Biochemist: The target is a bacterial type II toxin-antitoxin system toxin of the RelE/ParE family: MQRWKIAFYENEDGNYPVQDYLFDGKNETDFIVIFNVIQRLSRIGQYLLDTNMAKRLGGDLYELRKNRHRIIYAQDGDRFILLSAFLKKTQKTPTKELIRAKKHLEKYRKTGKCLEFNIPDSR

The starting nanobody is: QVQLVESGGGSVQAGGSLRLSCAASGYTLSRAWIGWFRQAPGKEREGVAALSARRDKTYYADSVKGRFTVSLDNAKNTVYLQMNSLKPEDTALYYCAASLVPLGDWSDEYYYAYWGQGTQVTVSA

The two are predicted to dock like this:
């Protein structure tokens, strides 16, 4: 399968909200499972939507899912942009998280700013 | 793209000290996990030390605890490995490695996506 590029959205302050979310976790084992989902996205792309690890949100937005972690992303050509992240509290994605992700996507489309990063191959 | 360049290797007598440097370009190391690995001739590469400034965490292999110290200079975007009380068993090619995401195991090279070319450390009896 074609390998896809993965990048963190960069905000106006030069920070990466999704990277910051991943590093703010207190349980390294917990973040390994969401890392595995990102790794799988990079390998199979949107075929991930055929699994419980991703779903469509509408408006060019998609969501990675593992345990309580949620990462909202969009596709830009051969690249997936990780826009925002949050911990699940309810079954539905909160409206505030959708609004935040839409704003991040609009800013990304205007600036093109992101940080691509390498992901090790699956073991 | 992140690039890592190690330096500071050399030859030293047992009991001596060396400081290795790992200079990075393309990314700010204070936002990454940085690991030091080593490979002696005929041996598998092994984790020596690791650091995350943003998580305020360091790790060391049991064989180097109390002798080696990992640190970060943000202004130079450079990680150091201070190696004191060196032993002949520390003779190896030393590598710097980085991950832009959290690690599952600080000592498992699988998790580090970026690697330097290595710098040789030789400790004579």
């Amino acid at each position: 399968m074609q390998r896809w590029k993965i990048a963190f959205y960069e905000n106006e302050d030069g920070n990466y909200p999704v990277q910051d979310y991943l590093f703010d976790g207190k349980n390294e084992t917990d973040f390994i499972v969401i890392f595995n989902v990102i790794q799988r996205l990079s390998r199979i792309g949107q075929y991930l939507l055929d699994t419980n690890m991703a779903k469509r949100l509408g408006g060019d937005l998609y969501e990675l899912r593992k345990n309580r972690h949620r990462i909202i992303y969009a596709q830009d050509g051969d690249r997936f942009i990780l826009l925002s992240a949050f911990l699940k509290k309810t079954q539905k994605t909160p409206t505030k998280e959708l609004i935040r992700a839409k704003k991040h996507l609009e800013k990304y489309r205007k600036t093109g700013k992101c940080l691509e990063f390498n992901i090790p191959d699956s073991r | 793209q992140v690039q890592l360049v190690e330096s500071g290797g050399g030859s030293v007598q047992a009991g001596g000290s060396l400081r290795l440097s790992c200079a990075a370009s393309g990314y700010t190391l204070s936002r990454a996990w940085i690991g030091w690995f080593r490979q002696a001739p005929g041996k598998e590469r092994e984790g020596v030390a690791a650091l995350s400034a943003r998580r305020d965490k360091t790790y060391y292999a049991d064989s180097v605890k109390g002798r080696f110290t990992v640190s970060l200079d943000n202004a130079k975007n450079t990680v150091y490995l201070q190696m004191n009380s060196l032993k002949p068993e520390d003779t190896a090619l030393y590598y710097c490695a980085a991950s832009l995401v959290p690690l599952g195991d600080w000592s498992d090279e699988y998790y580090y996506a970026y690697w330097g070319q290595g710098t040789q450390v030789t400790v004579s009896a």

Structural biologist: Every structure and change in binding here is a computed prediction, not a measurement.

Biochemist: Numbering each chain sequentially, is the nanobody mutant R55S/P102G a tighter or a looser binder than the start?

Structural biologist: Much looser, by prediction. In the binder's CDR2, Arg55 lies against the target's Phe23, hydrogen-bonds to its backbone and forms a salt bridge with Glu28, whereas serine holds no lasting contact. In CDR3, Pro102 rests on the target's Leu22 and Phe23, and glycine trades that for a backbone hydrogen bond to Leu22. Both swaps remove cover from a hydrophobic patch, so either could be responsible. The starting design remains the current lead.

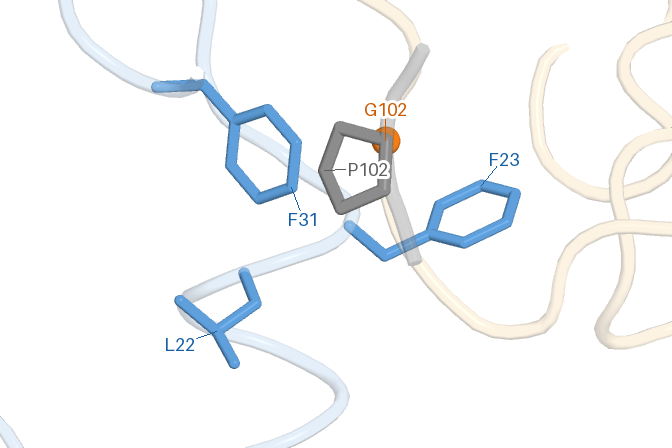
P102G beside the target's Leu22, Phe23 and Phe31, with the old side chain gray, the new residue orange and the target's residues blue. In every panel, a dashed line is a polar contact in that particular model; a bond that most other predictions lack is treated as absent in the text.

Biochemist: True or false: Y110F would boost affinity.

Structural biologist: False; predicted affinity goes down. Tyr110 in CDR3 sits against the target's Pro120 and Arg123 and hydrogen-bonds to Gln39 and the backbone of Asp121. Phenylalanine still lies along the target's tail, from Pro120 to Arg123, but makes no such bonds. With only a hydroxyl removed, I infer that these partly polar surroundings suit a side chain with a polar tip.

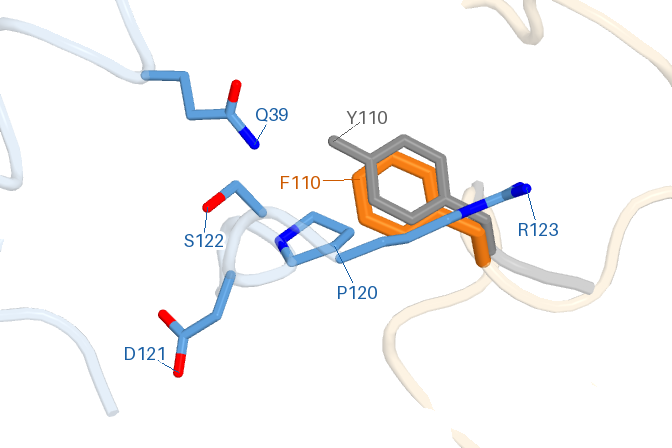
Y110F with the target's Gln39 and Pro120 through Arg123.

Biochemist: If Y110L/Y111H were made, would it lose grip on the target?

Structural biologist: Yes, its modelled grip loosens sharply. Leucine gives up the hydrogen bonds of binder Tyr110 and only grazes the target's tail. Next door, Tyr111 hydrogen-bonds to the target's Arg123, while histidine merely brushes Pro120. These smaller side chains seem to leave the tail poorly held, though I can't divide the cost between them.

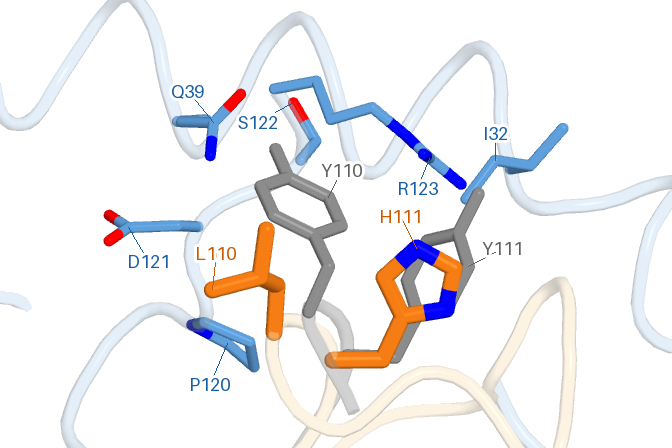
Y110L/Y111H with the target's Ile32, Gln39 and Pro120 through Arg123.

Biochemist: Does L103S/Y110T leave binding intact?

Structural biologist: No, it is predicted to impair binding. CDR3 position 103 is peripheral either way, with leucine skimming the target's Glu28 and serine its Phe31. Threonine at 110 is polar but short, and it loses the tyrosine's hydrogen bonds and close fit against the tail. That looks the likelier cause, although the swaps aren't separated.

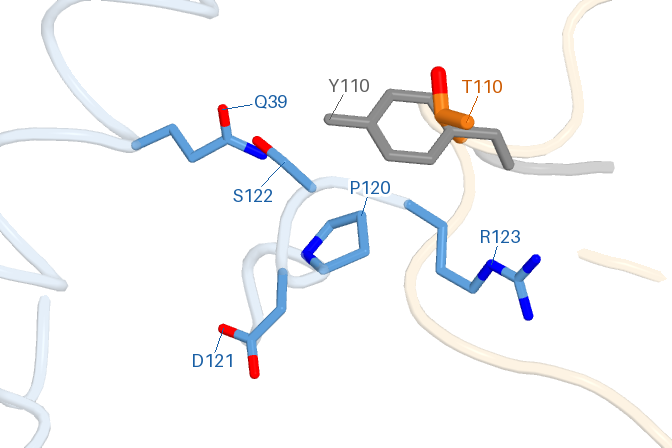
Y110T with the target's Gln39 and Pro120 through Arg123.

Biochemist: Relative to the current lead, is R31G/R55M tighter or looser?

Structural biologist: Tighter in the model, so it becomes the current lead. Arg31 in CDR1 hydrogen-bonds to the target's Asn15 and pairs with Asp20, while glycine has only faint contact with Gln19 and Phe23. Binder Met55 gives up arginine's salt bridge and hydrogen bond but lies against the target's Phe23 and Glu28. Binder Tyr111 also gains contact with the target's Phe35.

Those salt bridges are evidently dispensable in this combination. Methionine's flexible, nonpolar chain may suit the aromatic surface, but neither swap can take the credit alone.

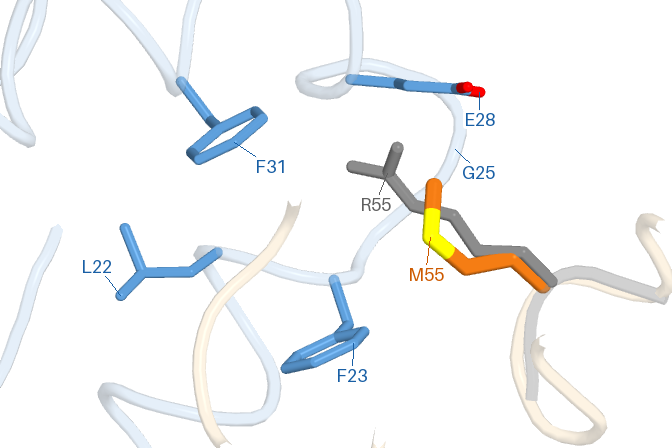
R55M with the target's Leu22, Phe23, Gly25, Glu28 and Phe31.

Biochemist: True or false: adding S52T/Y110T would raise affinity.

Structural biologist: False; computed affinity falls. CDR2 position 52 hardly reaches the target's Phe23 as either serine or threonine. In the current lead, Tyr110 contacts the target's Phe35, Pro120 and Arg123 and hydrogen-bonds to Gln39 and the Asp121 backbone. Threonine keeps just a light touch on Pro120, and the salt bridge from binder Asp108 to target Arg123 goes too. Again I suspect threonine is too short at 110, and again it comes with another swap.

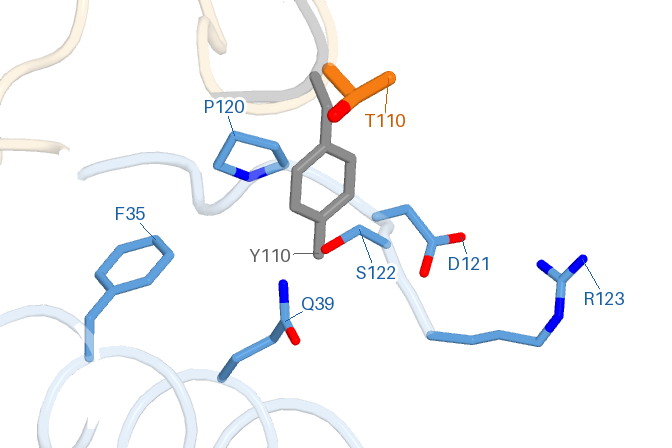
Y110T with the target's Phe35, Gln39 and Pro120 through Arg123.

Biochemist: Would the V101I mutant lose grip?

Structural biologist: No, its grip is expected to tighten, and the swap joins the current lead. Just before the change, Val101 in CDR3 leans only on the target's Phe117. Isoleucine reaches Phe8, Leu22 and Phe35 as well. It is larger by a single methylene group, which probably lets it fill this hydrophobic pocket between the target's helices, strand and loop more completely.

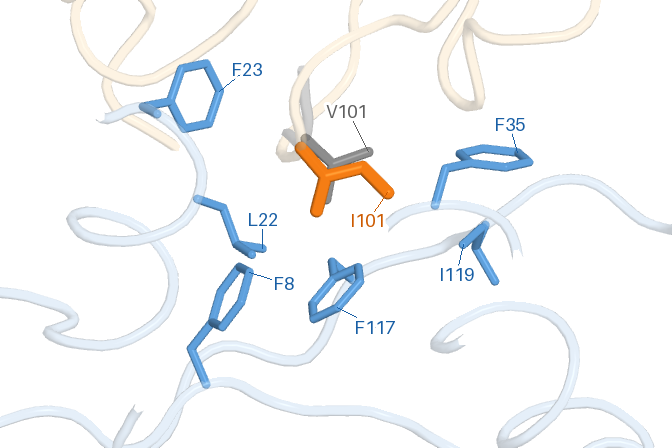
V101I with the target's Phe8, Leu22, Phe23, Phe35, Phe117 and Ile119.

Biochemist: Does R54S/A113H leave binding intact?

Structural biologist: No, predicted binding is badly impaired. Arg54 in CDR2 forms a salt bridge with the target's Asp20, hydrogen-bonds to Gln19 and lies along Gln19 and Phe23. Ala113 in CDR3 fits against the target's Asn118 and Pro120. The mutant can't be placed reliably, so its contacts are unknown. Serine may be too short to replace arginine, histidine may crowd the tail, or both.

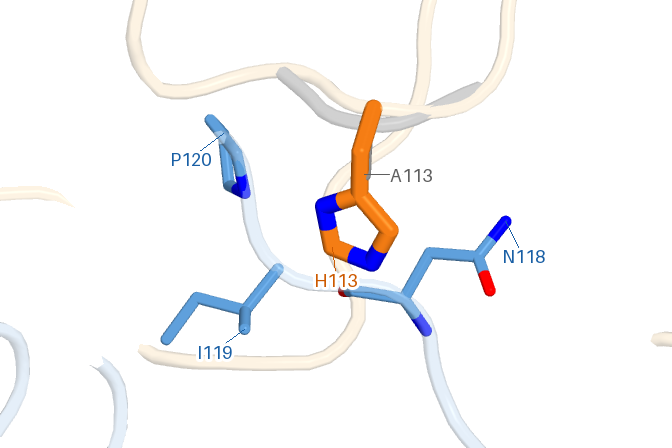
A113H, with the mutant laid onto the earlier design's pose, beside the target's Asn118, Ile119 and Pro120.

Biochemist: Is P102S/Y111M a tighter or a looser binder?

Structural biologist: Far looser, the prediction says. In the current lead, Pro102 nestles among the target's Leu22, Phe23 and Phe31, and binder Tyr111 meets target Phe35. This mutant also lacks a trustworthy bound structure. Proline supplies nonpolar surface and restrains the backbone, so losing it could matter, as with the earlier glycine, but neither mutant changes it alone.

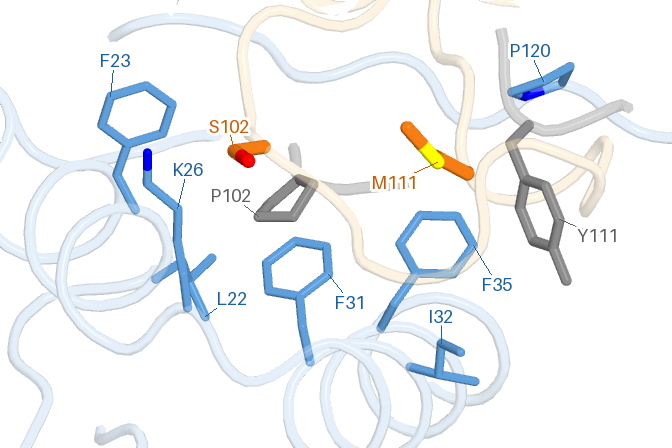
P102S/Y111M with target residues including Leu22, Phe23, Phe31 and Phe35.

Biochemist: True or false: S52V/G104P would boost affinity.

Structural biologist: True, modelled affinity goes up, and both swaps enter the current lead. Binder Ser52 only skirts the target's Phe23, whereas valine presses against it. In CDR3, Gly104 scarcely meets the target's Ile32, whereas proline settles onto it. Binder Trp33 also picks up the target's Phe31. Both swaps add nonpolar surface facing a hydrophobic region, and proline may steady the loop, but their separate shares are unknown.

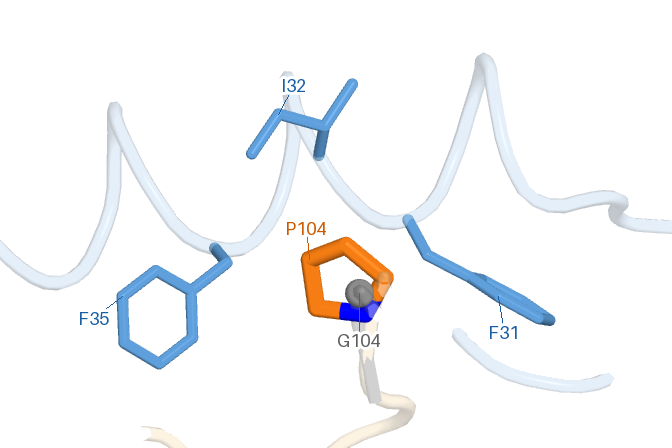
G104P with the target's Phe31, Ile32 and Phe35.

Biochemist: If M55N/Y111W were made, would it lose grip?

Structural biologist: Yes, its predicted grip loosens greatly. Binder Met55 covers the target's Phe23 and Phe31, while the shorter, polar asparagine finds no stable partner. Tryptophan at 111 keeps the target's Phe35 and adds Ile32. Elsewhere, binder Trp33, Val52 and Ile101 lose touch with target Phe31, Phe23 and Phe8, respectively. Uncovering the aromatic patch could explain this, as could a bulky tryptophan shifting the fit.

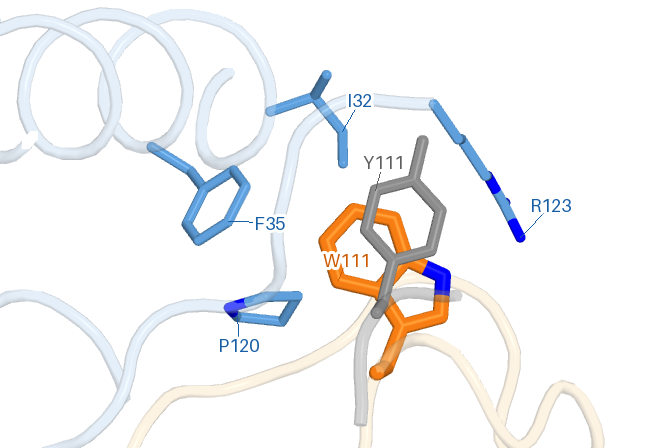
Y111W with the target's Ile32, Phe35, Pro120 and Arg123.

Biochemist: Does Y110E leave binding intact?

Structural biologist: Yes, computed binding is essentially untouched, and the current lead keeps its tyrosine. Glutamate loses the ring's packing and the hydrogen bonds to the target's Gln39 and Asp121, retaining only a glancing contact with Pro120. Binder Asp108 loses its salt bridge as well. The contacts don't explain this outcome. A negative charge near the target's Arg123 might compensate in a way that phenylalanine, leucine and threonine cannot, but no salt bridge appears to support that guess.

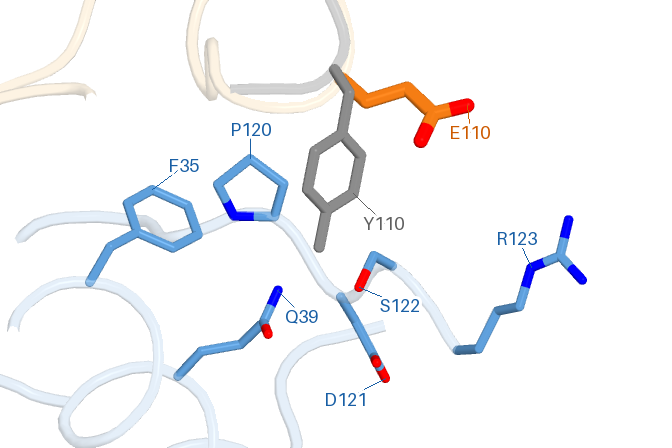
Y110E with the target's Phe35, Gln39 and Pro120 through Arg123.

Biochemist: Is Y111F/Y112W tighter or looser than the current lead?

Structural biologist: Looser, by prediction. Phenylalanine at 111 keeps tyrosine's contact with the target's Phe35 and adds Ile32, while binder position 112 only brushes the target's Pro120 with either ring. However, binder Trp33 and Met55 come away from target Phe31, and binder Ile101 from target Leu22. A local gain seems to come at the expense of the central fit, though either swap could cause that.

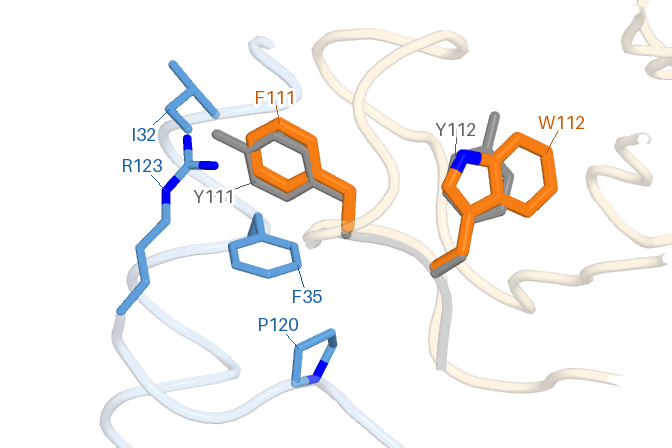
Y111F/Y112W with the target's Ile32, Phe35, Pro120 and Arg123.

Biochemist: True or false: D108N would increase affinity.

Structural biologist: False; predicted affinity stays level, so the swap isn't kept. Asp108 in CDR3 forms a salt bridge with the target's Arg123, and neutral asparagine has no persistent contact. Binder Pro104 gains the target's Phe35, while binder Tyr110 loses its contacts with Phe35 and Pro120 and its hydrogen bond to Gln39. The bridge appears to add little, perhaps because Arg123 ends the target chain, where residues are often mobile and exposed to water.

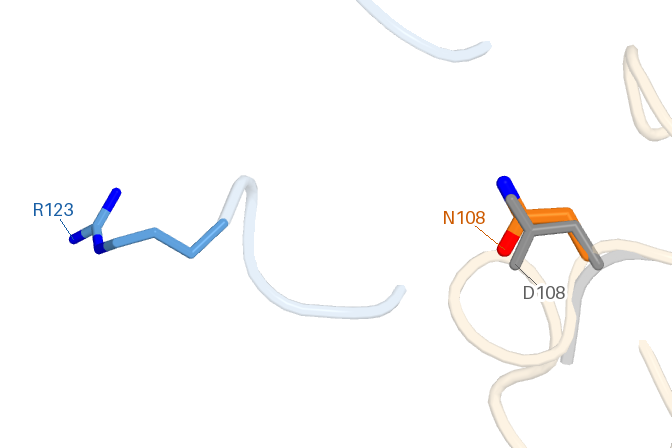
D108N with the target's Arg123.

Biochemist: Would I101E lose grip on the target?

Structural biologist: Yes, its modelled grip loosens drastically. Binder Ile101 is surrounded by the target's Phe8, Leu22, Phe35, Phe117 and Ile119. With glutamate, the nanobody adopts a different pose, and the new side chain hydrogen-bonds to the target's Asn27. Burying an unpaired charge among nonpolar residues is costly, which probably explains why it leaves the pocket.

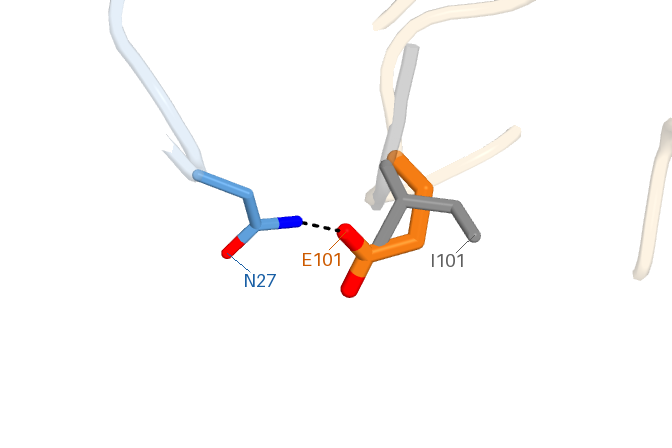
I101E, with the old binder laid onto the new pose, beside the target's Asn27.

Biochemist: Which design comes out best overall?

Structural biologist: The one carrying R31G/S52V/R55M/V101I/G104P, which is predicted to bind far better than the start and has a confidently modelled interface. Its sequence is: QVQLVESGGGSVQAGGSLRLSCAASGYTLSGAWIGWFRQAPGKEREGVAALVARMDKTYYADSVKGRFTVSLDNAKNTVYLQMNSLKPEDTALYYCAASLIPLPDWSDEYYYAYWGQGTQVTVSA

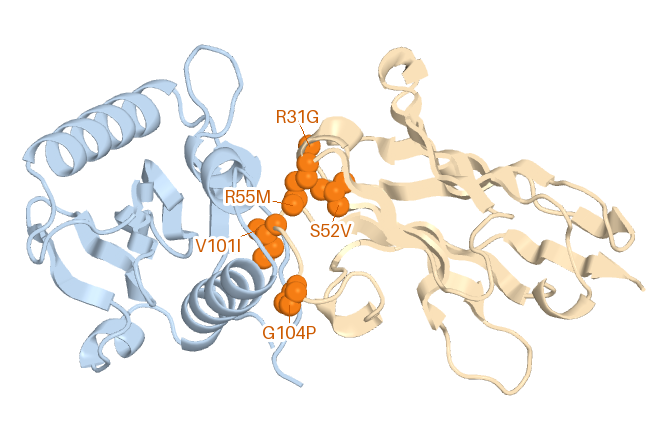
The whole final complex, with the target pale blue, the binder pale orange and the side chains that differ from the start as orange spheres.

Biochemist: What does this target want from a binder?

Structural biologist: The predictions favor close nonpolar coverage of its hydrophobic face. The clearest case is isoleucine at binder position 101, in the pocket around the target's Phe35 and Phe117. Nearby, binder Trp33, Val52, Met55, Pro102 and Pro104 cover the target's Leu22, Phe23, Phe31 and Ile32, although the swaps there all come in pairs and Trp33 is never varied.

Around that center, the favored design keeps polar contacts. Binder Arg54 pairs with target Asp20, binder Tyr27 and the Leu100 backbone bond to target Gln19, and binder Tyr114 bonds to the target's Asn118 backbone, though none is tested alone. Near the target's tail, the predictions favor keeping the binder's small Ala113, its Tyr111 and a polar-tipped side chain with some reach at 110, where glutamate does about as well as tyrosine. The charge at 108 appears optional, as does arginine at 31.

They argue most directly against a negative charge at 101 and phenylalanine at 110. With less certainty about the individual swaps, they also disfavor short polar residues at 54 and 55, loss of proline at 102, leucine or threonine at 110, and bulkier side chains at 111 to 113.